# Mutational analysis of an antibody Fv against a DUF397 domain-containing protein

The target was a DUF397 domain-containing protein from Actinomycetes.

Target sequence: MRSVAKFCGQCNCGCPELFVDETAPVERQVVITDDFGQRVEMSLDQFGSIVEAAKSGSLDSLALVH

Starting Fv, with the heavy (HC) and light (LC) chains each numbered sequentially: VH: QVQLKESGPGLVAPSQSLSITCTVSGFSLTSSAIHWVRQPPGKGLEWLGVIAFGRPPRYNSALMSRLSINRDNSKSQVFLKLNSLQTDDTAIYYCARFVDTQDISRFYWGQGTLVTVSA VL: DIQMTQSPASLSASVGETVTITCRASENIFDKLAWYQHKQGKSPQLLVYNADNLAEGVPSRFSGSGSGTQFSLKINSLQPEDFGSYYCQHQFIVPFTFGGGTKLEIK

Co-folded model of the target and the binder:
């Protein structure tokens, strides 16, 4: 499998990366890693809530931070 | 031009501490992750730890009681310290920069420095 | 911690032969695997990143494949300069552990 997306910022010290494993248990099908030894696991439904929050514009003020 | 260079003591007695300096150029430590890797003679590569800006260091769990990694951004230096040395700590020690972008994920390695632990 | 099991530990082959080295991860690392060539007195040299991407400057006779937990490095038509040691390393979550290595020798 390959990563679904990388979320690179300004530094070259790593990019959080999104993975999907639909063969995993429901609660661990979405993985977001950092390059420093941590990961966050969630369900596809939980990730869908992030997507809906972004689509609704409720997170837009966070994206305008420089 | 990205460059990393390790500088170590060469020979150290058992029970003492090892200190190695990784001096970097061509990039900023404030936007970088620096890893340490070693290779004992006749053996494989062993990951030791990582330090990145704004994050606590992470260590190889087998060595973490003896190992520390620190950095000085103003001098462009990263430091490895290993306490309570034993002869099986003899190895070539490398520092390496991990670069992770949209296009590539790779290490850029220093040349390595041999440290021998012997009475 | 994710363990990398690399095989074979050593391999003898002749110039012109094709060889394959394998690595197995103890858990899913997706495609986050690198292959290195390591010659004595040199730093490790990247061959393949993210399982199947050939690093710049690496001859096309090298190729990587696999995902999940099973990975391979294939070297077609061996050349004299290809003899040495080879390592896999995962780059999914720290610690970024290495396989035990494969020493490739001239037969």

All structures and outcomes reported here were predicted computationally, and none was measured in an experiment.

## The heavy chain around target Lys6 and Asp35

The first step mutated HC phenylalanine 98 to tryptophan and HC aspartate 100 to asparagine. HC Phe98 only grazed target Asn12 and Asp35, while HC Asp100 formed a salt bridge with target Lys6 but lay near the acidic Glu17 and Asp35 (residues without a chain label are the target's). The pair was predicted to strengthen binding, and this variant became the parent for subsequent mutations. Both new residues hydrogen-bonded to Asp35, and HC Asn100 also to Lys6. Replacing charge repulsion with hydrogen bonds probably helped, although neither mutation was tested alone.

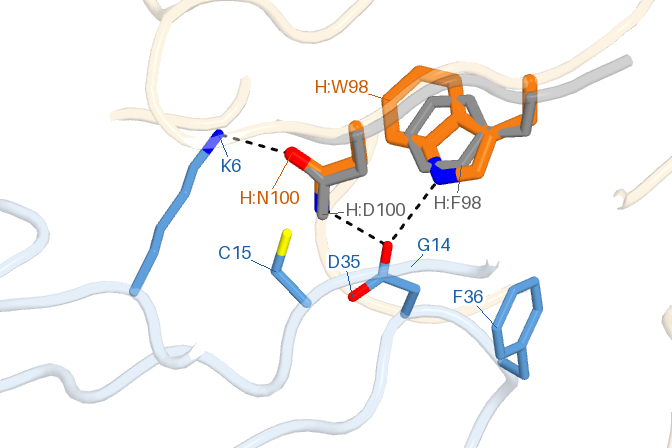
HC aspartate 100 to asparagine and phenylalanine 98 to tryptophan, with old side chains gray, new ones orange, and target residues including Lys6 and Asp35 blue. In every panel, a dashed line is a polar contact in that particular model; the text follows the consensus of the predictions, so the two can differ.

Step 2 combined HC serine 31 to asparagine, HC asparagine 100 to glutamate and LC asparagine 50 to tyrosine. Of the old residues, only HC Asn100 was closely engaged, with Lys6, Cys15 and Asp35. Predicted binding weakened, and the parent was retained. HC Glu100 restored the Lys6 salt bridge but returned a negative charge beside Asp35. That cost may have outweighed new contacts from HC Asn31 to Cys11 and LC Tyr50 to Lys6.

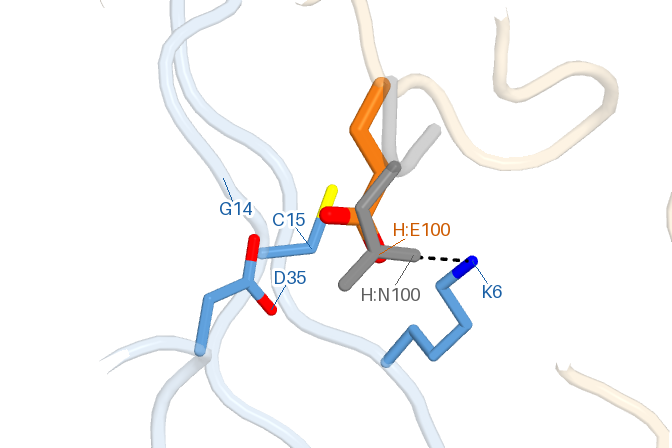
HC asparagine 100 to glutamate, beside target Lys6, Cys15 and Asp35.

## The surfaces around target Phe19 and Phe36

Step 3 changed LC phenylalanine 30 to glutamine and LC phenylalanine 92 to tyrosine. The first ring lay against Met1, Phe19 and Asp21, the second against Phe19 and Thr33. These mutations were predicted to weaken binding and were dropped. LC Tyr92 kept its partners, but LC Gln30 reached only Phe19, and its neighbours lost their hold on Arg2 and Asp21. A broad ring may therefore help to seat CDR-L1.

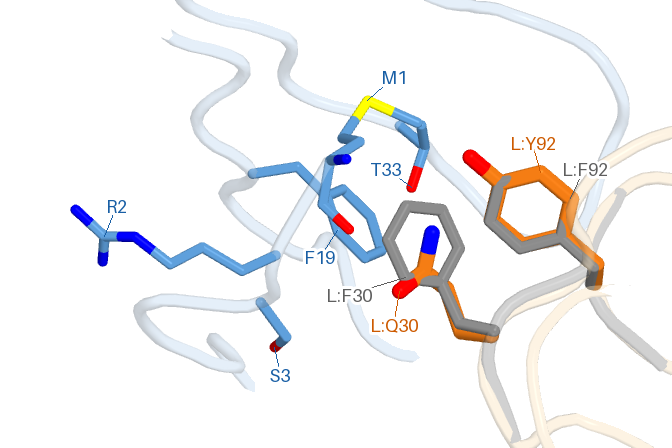
LC phenylalanine 30 to glutamine and phenylalanine 92 to tyrosine near target Met1, Phe19 and Thr33, with the old binder overlaid on the new pose.

In step 4, HC arginine 58 to serine was paired with LC isoleucine 93 to leucine. The arginine hydrogen-bonded to the Phe36 backbone, and the isoleucine touched Thr33, Gly37 and Arg39. Predicted binding was essentially unchanged, so the parent stayed. Leucine preserved the packing, whereas serine lost the hydrogen bond, suggesting that this bond contributed little.

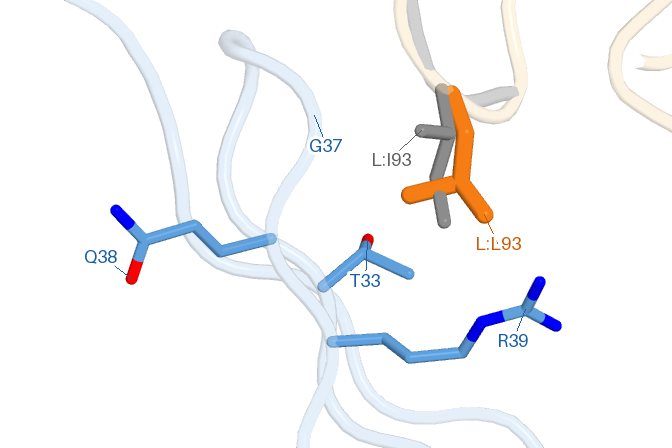
LC isoleucine 93 to leucine, beside target Thr33, Gly37 and Arg39.

Step 5 mutated HC arginine 58 to phenylalanine, at the same backbone contact, and LC aspartate 31 to methionine, at a salt bridge with Arg2. The variant was predicted to bind about as well as the parent and was not adopted. Neither new residue made a lasting contact, so both polar interactions appeared dispensable.

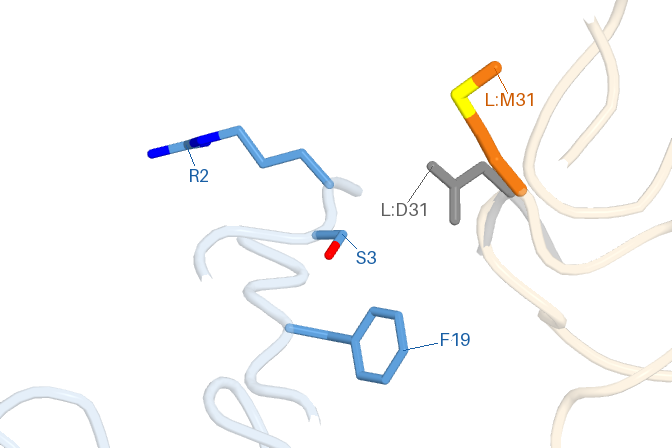
LC aspartate 31 to methionine, near target Arg2, Ser3 and Phe19.

Step 6 changed only LC phenylalanine 30 to leucine, replacing the ring that spanned Met1, Phe19 and Asp21. This was predicted to weaken binding greatly and was rejected. Leucine touched only Phe19, and the links from LC Glu27 to Arg39 and LC Asn28 to Asp21 disappeared. Hydrophobicity alone seemed insufficient: as with glutamine, the smaller side chain probably could not support the surrounding loop.

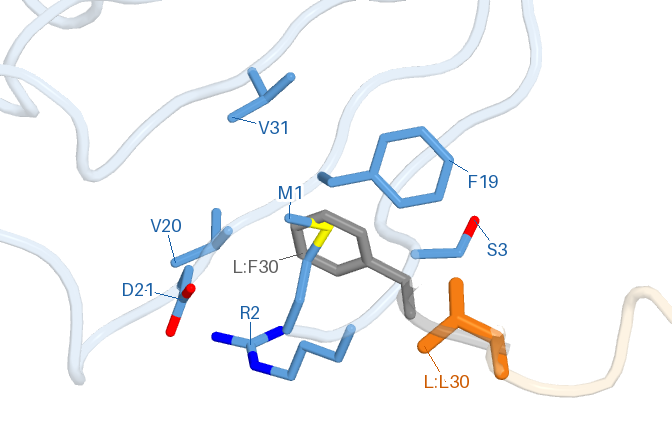
LC phenylalanine 30 to leucine, with target Met1, Phe19 and Asp21.

Step 7 introduced HC arginine 55 to leucine and LC phenylalanine 92 to aspartate. The arginine paired with Asp34 and rested on Phe36, while the phenylalanine covered Phe19 and Thr33. Predicted binding weakened sharply, and the parent was kept. The complex could not be modelled reliably, but losing a salt bridge and placing a charge against Phe19 were both plausible costs.

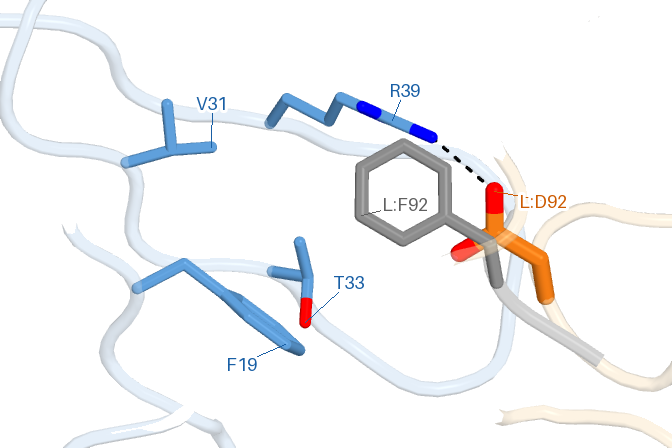
LC phenylalanine 92 to aspartate, with target Phe19, Thr33 and Arg39.

## CDR-H3, CDR-L3 and their surroundings

Step 8 comprised HC serine 31 to lysine, HC asparagine 100 to aspartate and LC phenylalanine 92 to glutamine. The serine brushed Asn12 and Cys13, the asparagine bridged Lys6 and Asp35, and the phenylalanine met Phe19 and Thr33. The set was predicted to weaken binding markedly and was discarded. HC Lys31 and LC Gln92 made only glancing contacts, and HC Asp100 paired with Lys6 close to Asp35. Repulsion and lost aromatic packing probably both contributed.

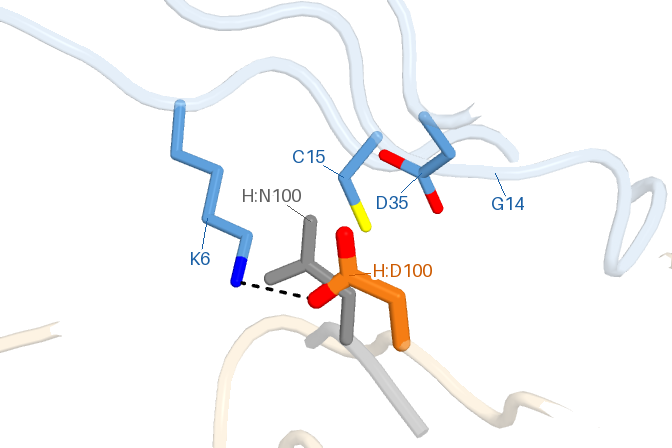
HC asparagine 100 to aspartate, beside target Lys6, Cys15 and Asp35.

Step 9 mutated HC threonine 101 to asparagine and HC isoleucine 104 to valine. The threonine bonded to Lys6 through its backbone, and the isoleucine scarcely reached that residue. Binding was predicted to weaken, so neither was kept. HC Asn101 retained the backbone bond and added a hydrogen bond to Asn12, while HC Val104 remained marginal. These contacts did not explain the decline.

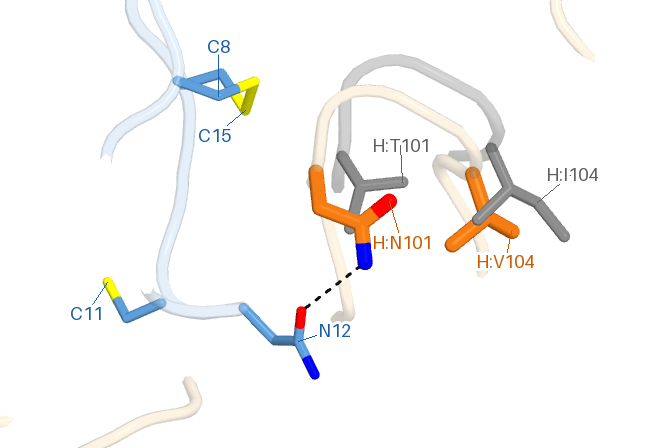
HC threonine 101 to asparagine and isoleucine 104 to valine, with target Cys8, Cys11, Asn12 and Cys15.

Step 10 joined HC arginine 55 to phenylalanine, HC arginine 58 to isoleucine and HC serine 105 to aspartate. Between them the arginines engaged Asp34 and Phe36, and the serine lightly touched Lys6. A large weakening of binding was predicted, and the parent stood. No dependable binding geometry emerged. Because HC position 58 had tolerated other replacements, the changes at HC positions 55 and 105 were the likelier causes.

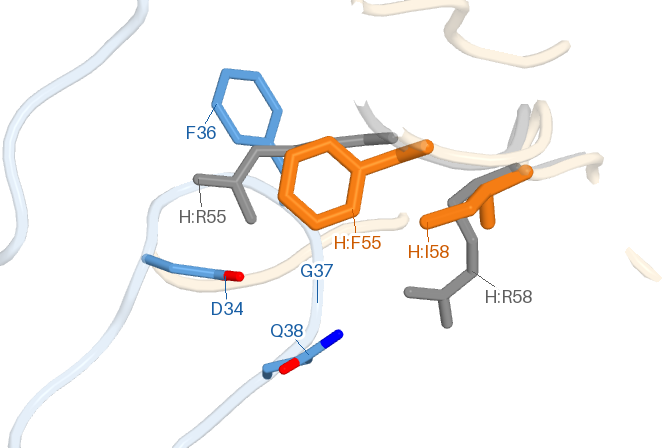
HC arginine 55 to phenylalanine and arginine 58 to isoleucine near target Asp34 and Phe36, with the variant overlaid on the parent's pose.

In step 11, HC asparagine 100 to isoleucine accompanied LC aspartate 31 to leucine and LC phenylalanine 92 to tyrosine. These sites faced Lys6 and Asp35, Arg2, and Phe19 and Thr33, respectively. The combination was predicted to weaken binding severely and was set aside. The binder's placement was too uncertain to assign contacts, but an isoleucine side chain cannot hydrogen-bond and may have left Lys6 and Asp35 unsatisfied.

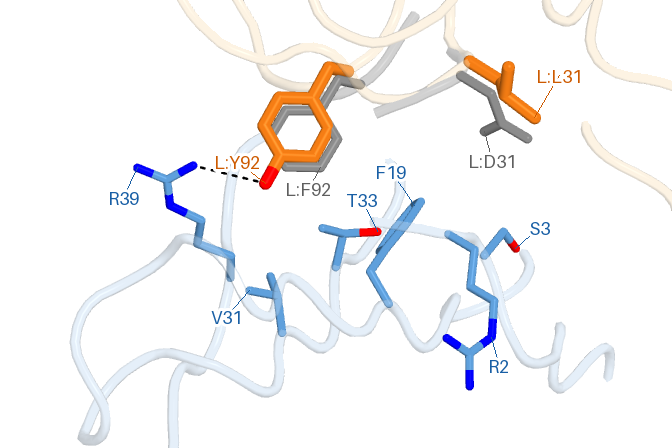
LC phenylalanine 92 to tyrosine and aspartate 31 to leucine, with target Arg2, Phe19 and Thr33.

Step 12 changed LC phenylalanine 96 to tyrosine, at a CDR-L3 site that only skirted Asp35. This was predicted to strengthen binding greatly, and the variant became the parent. The tyrosine still hardly touched Asp35. Elsewhere, HC Phe53 met Cys13, LC Asn28 met Met1, and HC Gln102 exchanged its hydrogen bond to Lys6 for packing. The added hydroxyl may have adjusted how the loops sat, but its direct contacts did not account for the gain.

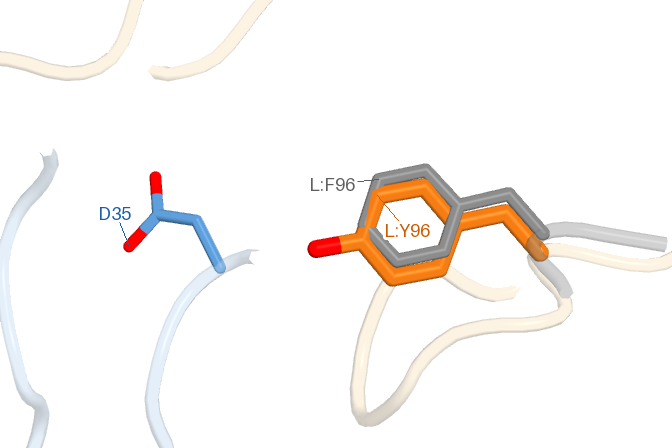
LC phenylalanine 96 to tyrosine, near target Asp35.

## The heavy-chain loops and CDR-L1

Step 13 mutated HC alanine 52 to phenylalanine, where the alanine lay against Phe36. Predicted binding stayed about level, and the mutation was not carried forward. The new ring also met Phe36, but HC Trp98 lost Asp35 and LC Val94 lost Phe36. Contacts gained elsewhere with Lys6 and Thr33 may have offset these losses.

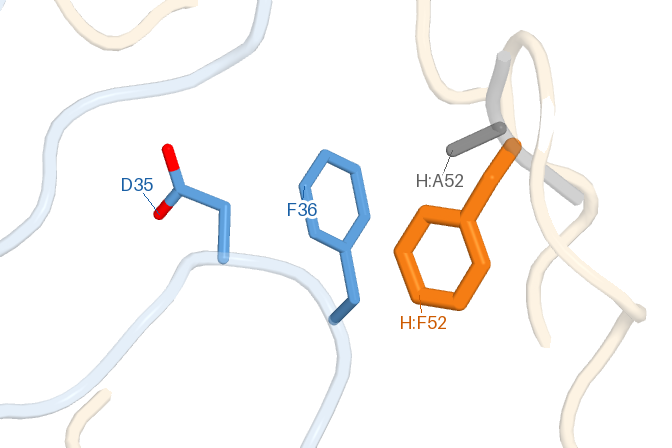
HC alanine 52 to phenylalanine, beside target Asp35 and Phe36.

Step 14 combined HC alanine 52 to leucine, HC isoleucine 104 to asparagine and LC asparagine 28 to aspartate. The alanine touched Phe36, the isoleucine grazed Lys6, and the asparagine met Met1 and hydrogen-bonded to Asp21. Binding was predicted to weaken substantially, leaving the parent in place. HC Leu52 kept Phe36, HC Asn104 had no stable partner, and LC Asp28 lost the Asp21 bond. Replacing a hydrogen-bond donor with an acid opposite Asp21 was a likely, though unisolated, cause.

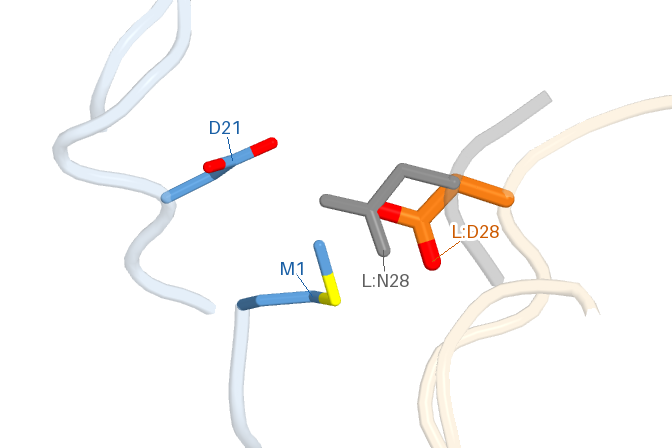
LC asparagine 28 to aspartate, with target Met1 and Asp21.

Step 15 changed HC serine 105 to tyrosine. In this parent the serine hydrogen-bonded to Lys6. The mutation was predicted to weaken binding greatly and was abandoned. Tyrosine found no consistent contact, and HC Trp98 lost its bond to Asp35, suggesting that the bulky ring disturbed the fit of CDR-H3.

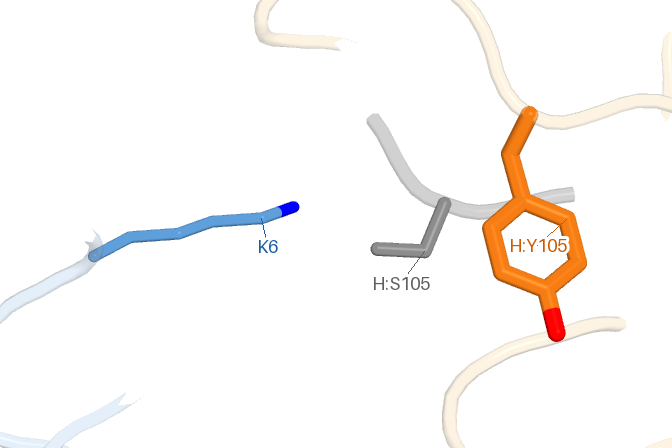
HC serine 105 to tyrosine, near target Lys6.

Step 16 introduced HC serine 31 to lysine, HC serine 32 to asparagine and LC phenylalanine 30 to tryptophan. The serines made little or no contact, whereas the phenylalanine covered Met1, Phe19 and Asp21. Together they were predicted to strengthen binding, giving a new parent. LC Trp30 additionally reached Arg2 and Val20, hydrogen-bonding to the latter's backbone. HC Lys31 lay against Cys13, and HC Asn32 bonded to Asn12, as did the CDR-H3 backbone. The larger ring, the closer hold on Asn12, or both could have been responsible.

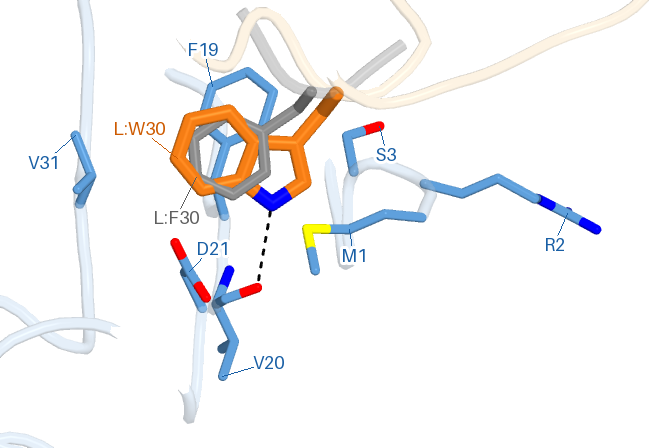
LC phenylalanine 30 to tryptophan, with target Met1, Arg2, Phe19, Val20 and Asp21.

Step 17 comprised LC asparagine 28 to aspartate, LC lysine 32 to tyrosine and LC tyrosine 96 to glutamate. The asparagine bonded to Asp21, the lysine paired with Glu17 and touched Phe19, and the tyrosine bordered Asp35. Predicted binding weakened steeply, and all three were discarded. LC Tyr32 hydrogen-bonded to Lys6 and Glu17, but the salt bridge and the Asp21 bond were gone. LC Glu96 only brushed Asp35. The added acids probably suited these acidic surroundings poorly.

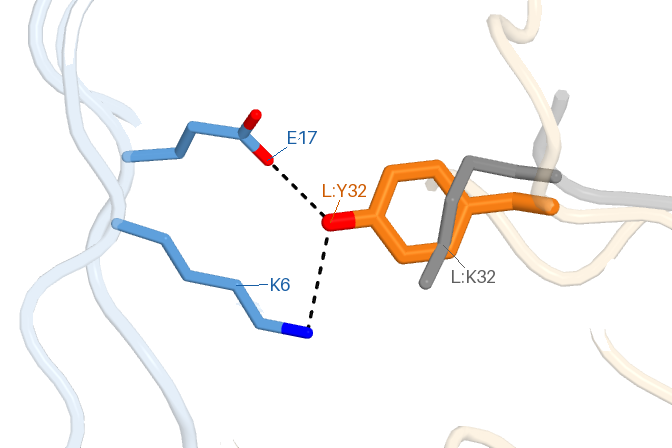
LC lysine 32 to tyrosine near target Lys6 and Glu17, with the old binder overlaid on the new pose.

Step 18 mutated HC arginine 58 to lysine. The arginine bonded to the Phe36 backbone and rested on Gly37. No appreciable change in binding was predicted, and the parent remained. Lysine merely skimmed Phe36 and Gln38, again implying that the backbone bond mattered little.

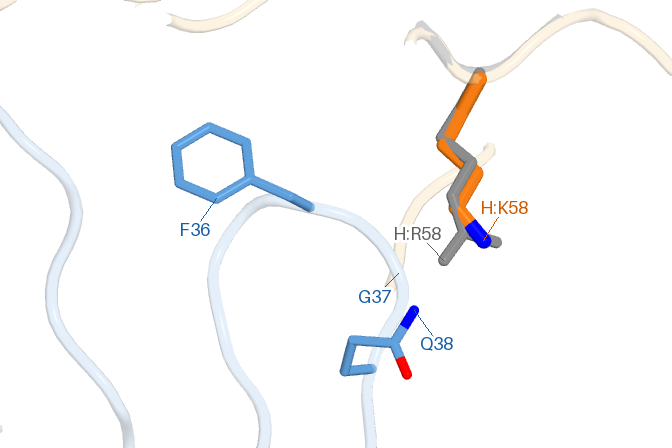
HC arginine 58 to lysine, beside target Phe36, Gly37 and Gln38.

## The interface as a whole

The best design came from step 16 and carried HC Lys31, HC Asn32, HC Trp98, HC Asn100, LC Trp30 and LC Tyr96. It was predicted to bind far more strongly than the starting Fv, with a confidently modelled interface.

Final sequence: VH: QVQLKESGPGLVAPSQSLSITCTVSGFSLTKNAIHWVRQPPGKGLEWLGVIAFGRPPRYNSALMSRLSINRDNSKSQVFLKLNSLQTDDTAIYYCARWVNTQDISRFYWGQGTLVTVSA VL: DIQMTQSPASLSASVGETVTITCRASENIWDKLAWYQHKQGKSPQLLVYNADNLAEGVPSRFSGSGSGTQFSLKINSLQPEDFGSYYCQHQFIVPYTFGGGTKLEIK

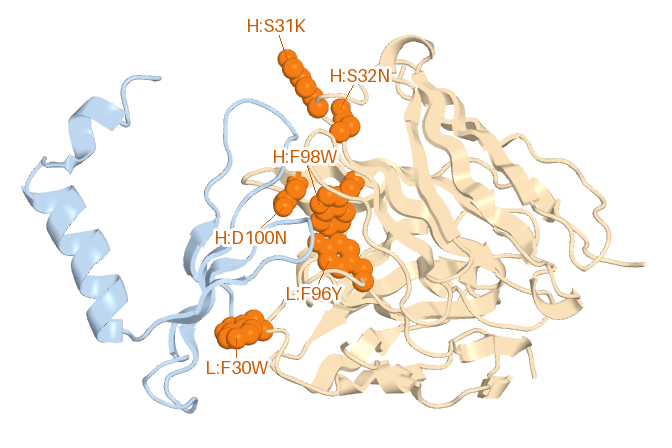
The final complex, with the target pale blue, the binder pale orange and side chains that differ from the start as orange spheres.

The predictions favored aromatic coverage of target Phe19, with a large ring at LC position 30 and, less certainly, phenylalanine at LC position 92. Around Lys6 and Asp35 they favored the neutral hydrogen-bonding residues HC Asn100 and HC Trp98, together with LC Tyr96, the only gain traced to a single mutation. HC Lys31 and HC Asn32 extended the interface over Cys13 and Asn12. LC Asn28, LC Lys32 and HC Arg55 appeared worth preserving, although each was replaced only in combination. HC positions 52 and 58 and LC positions 31 and 93 tolerated some variation.

The changes to avoid, by the same predictions, were acids facing Asp21 or Asp35, non-aromatic replacements for the rings on Phe19, and bulk at HC position 105.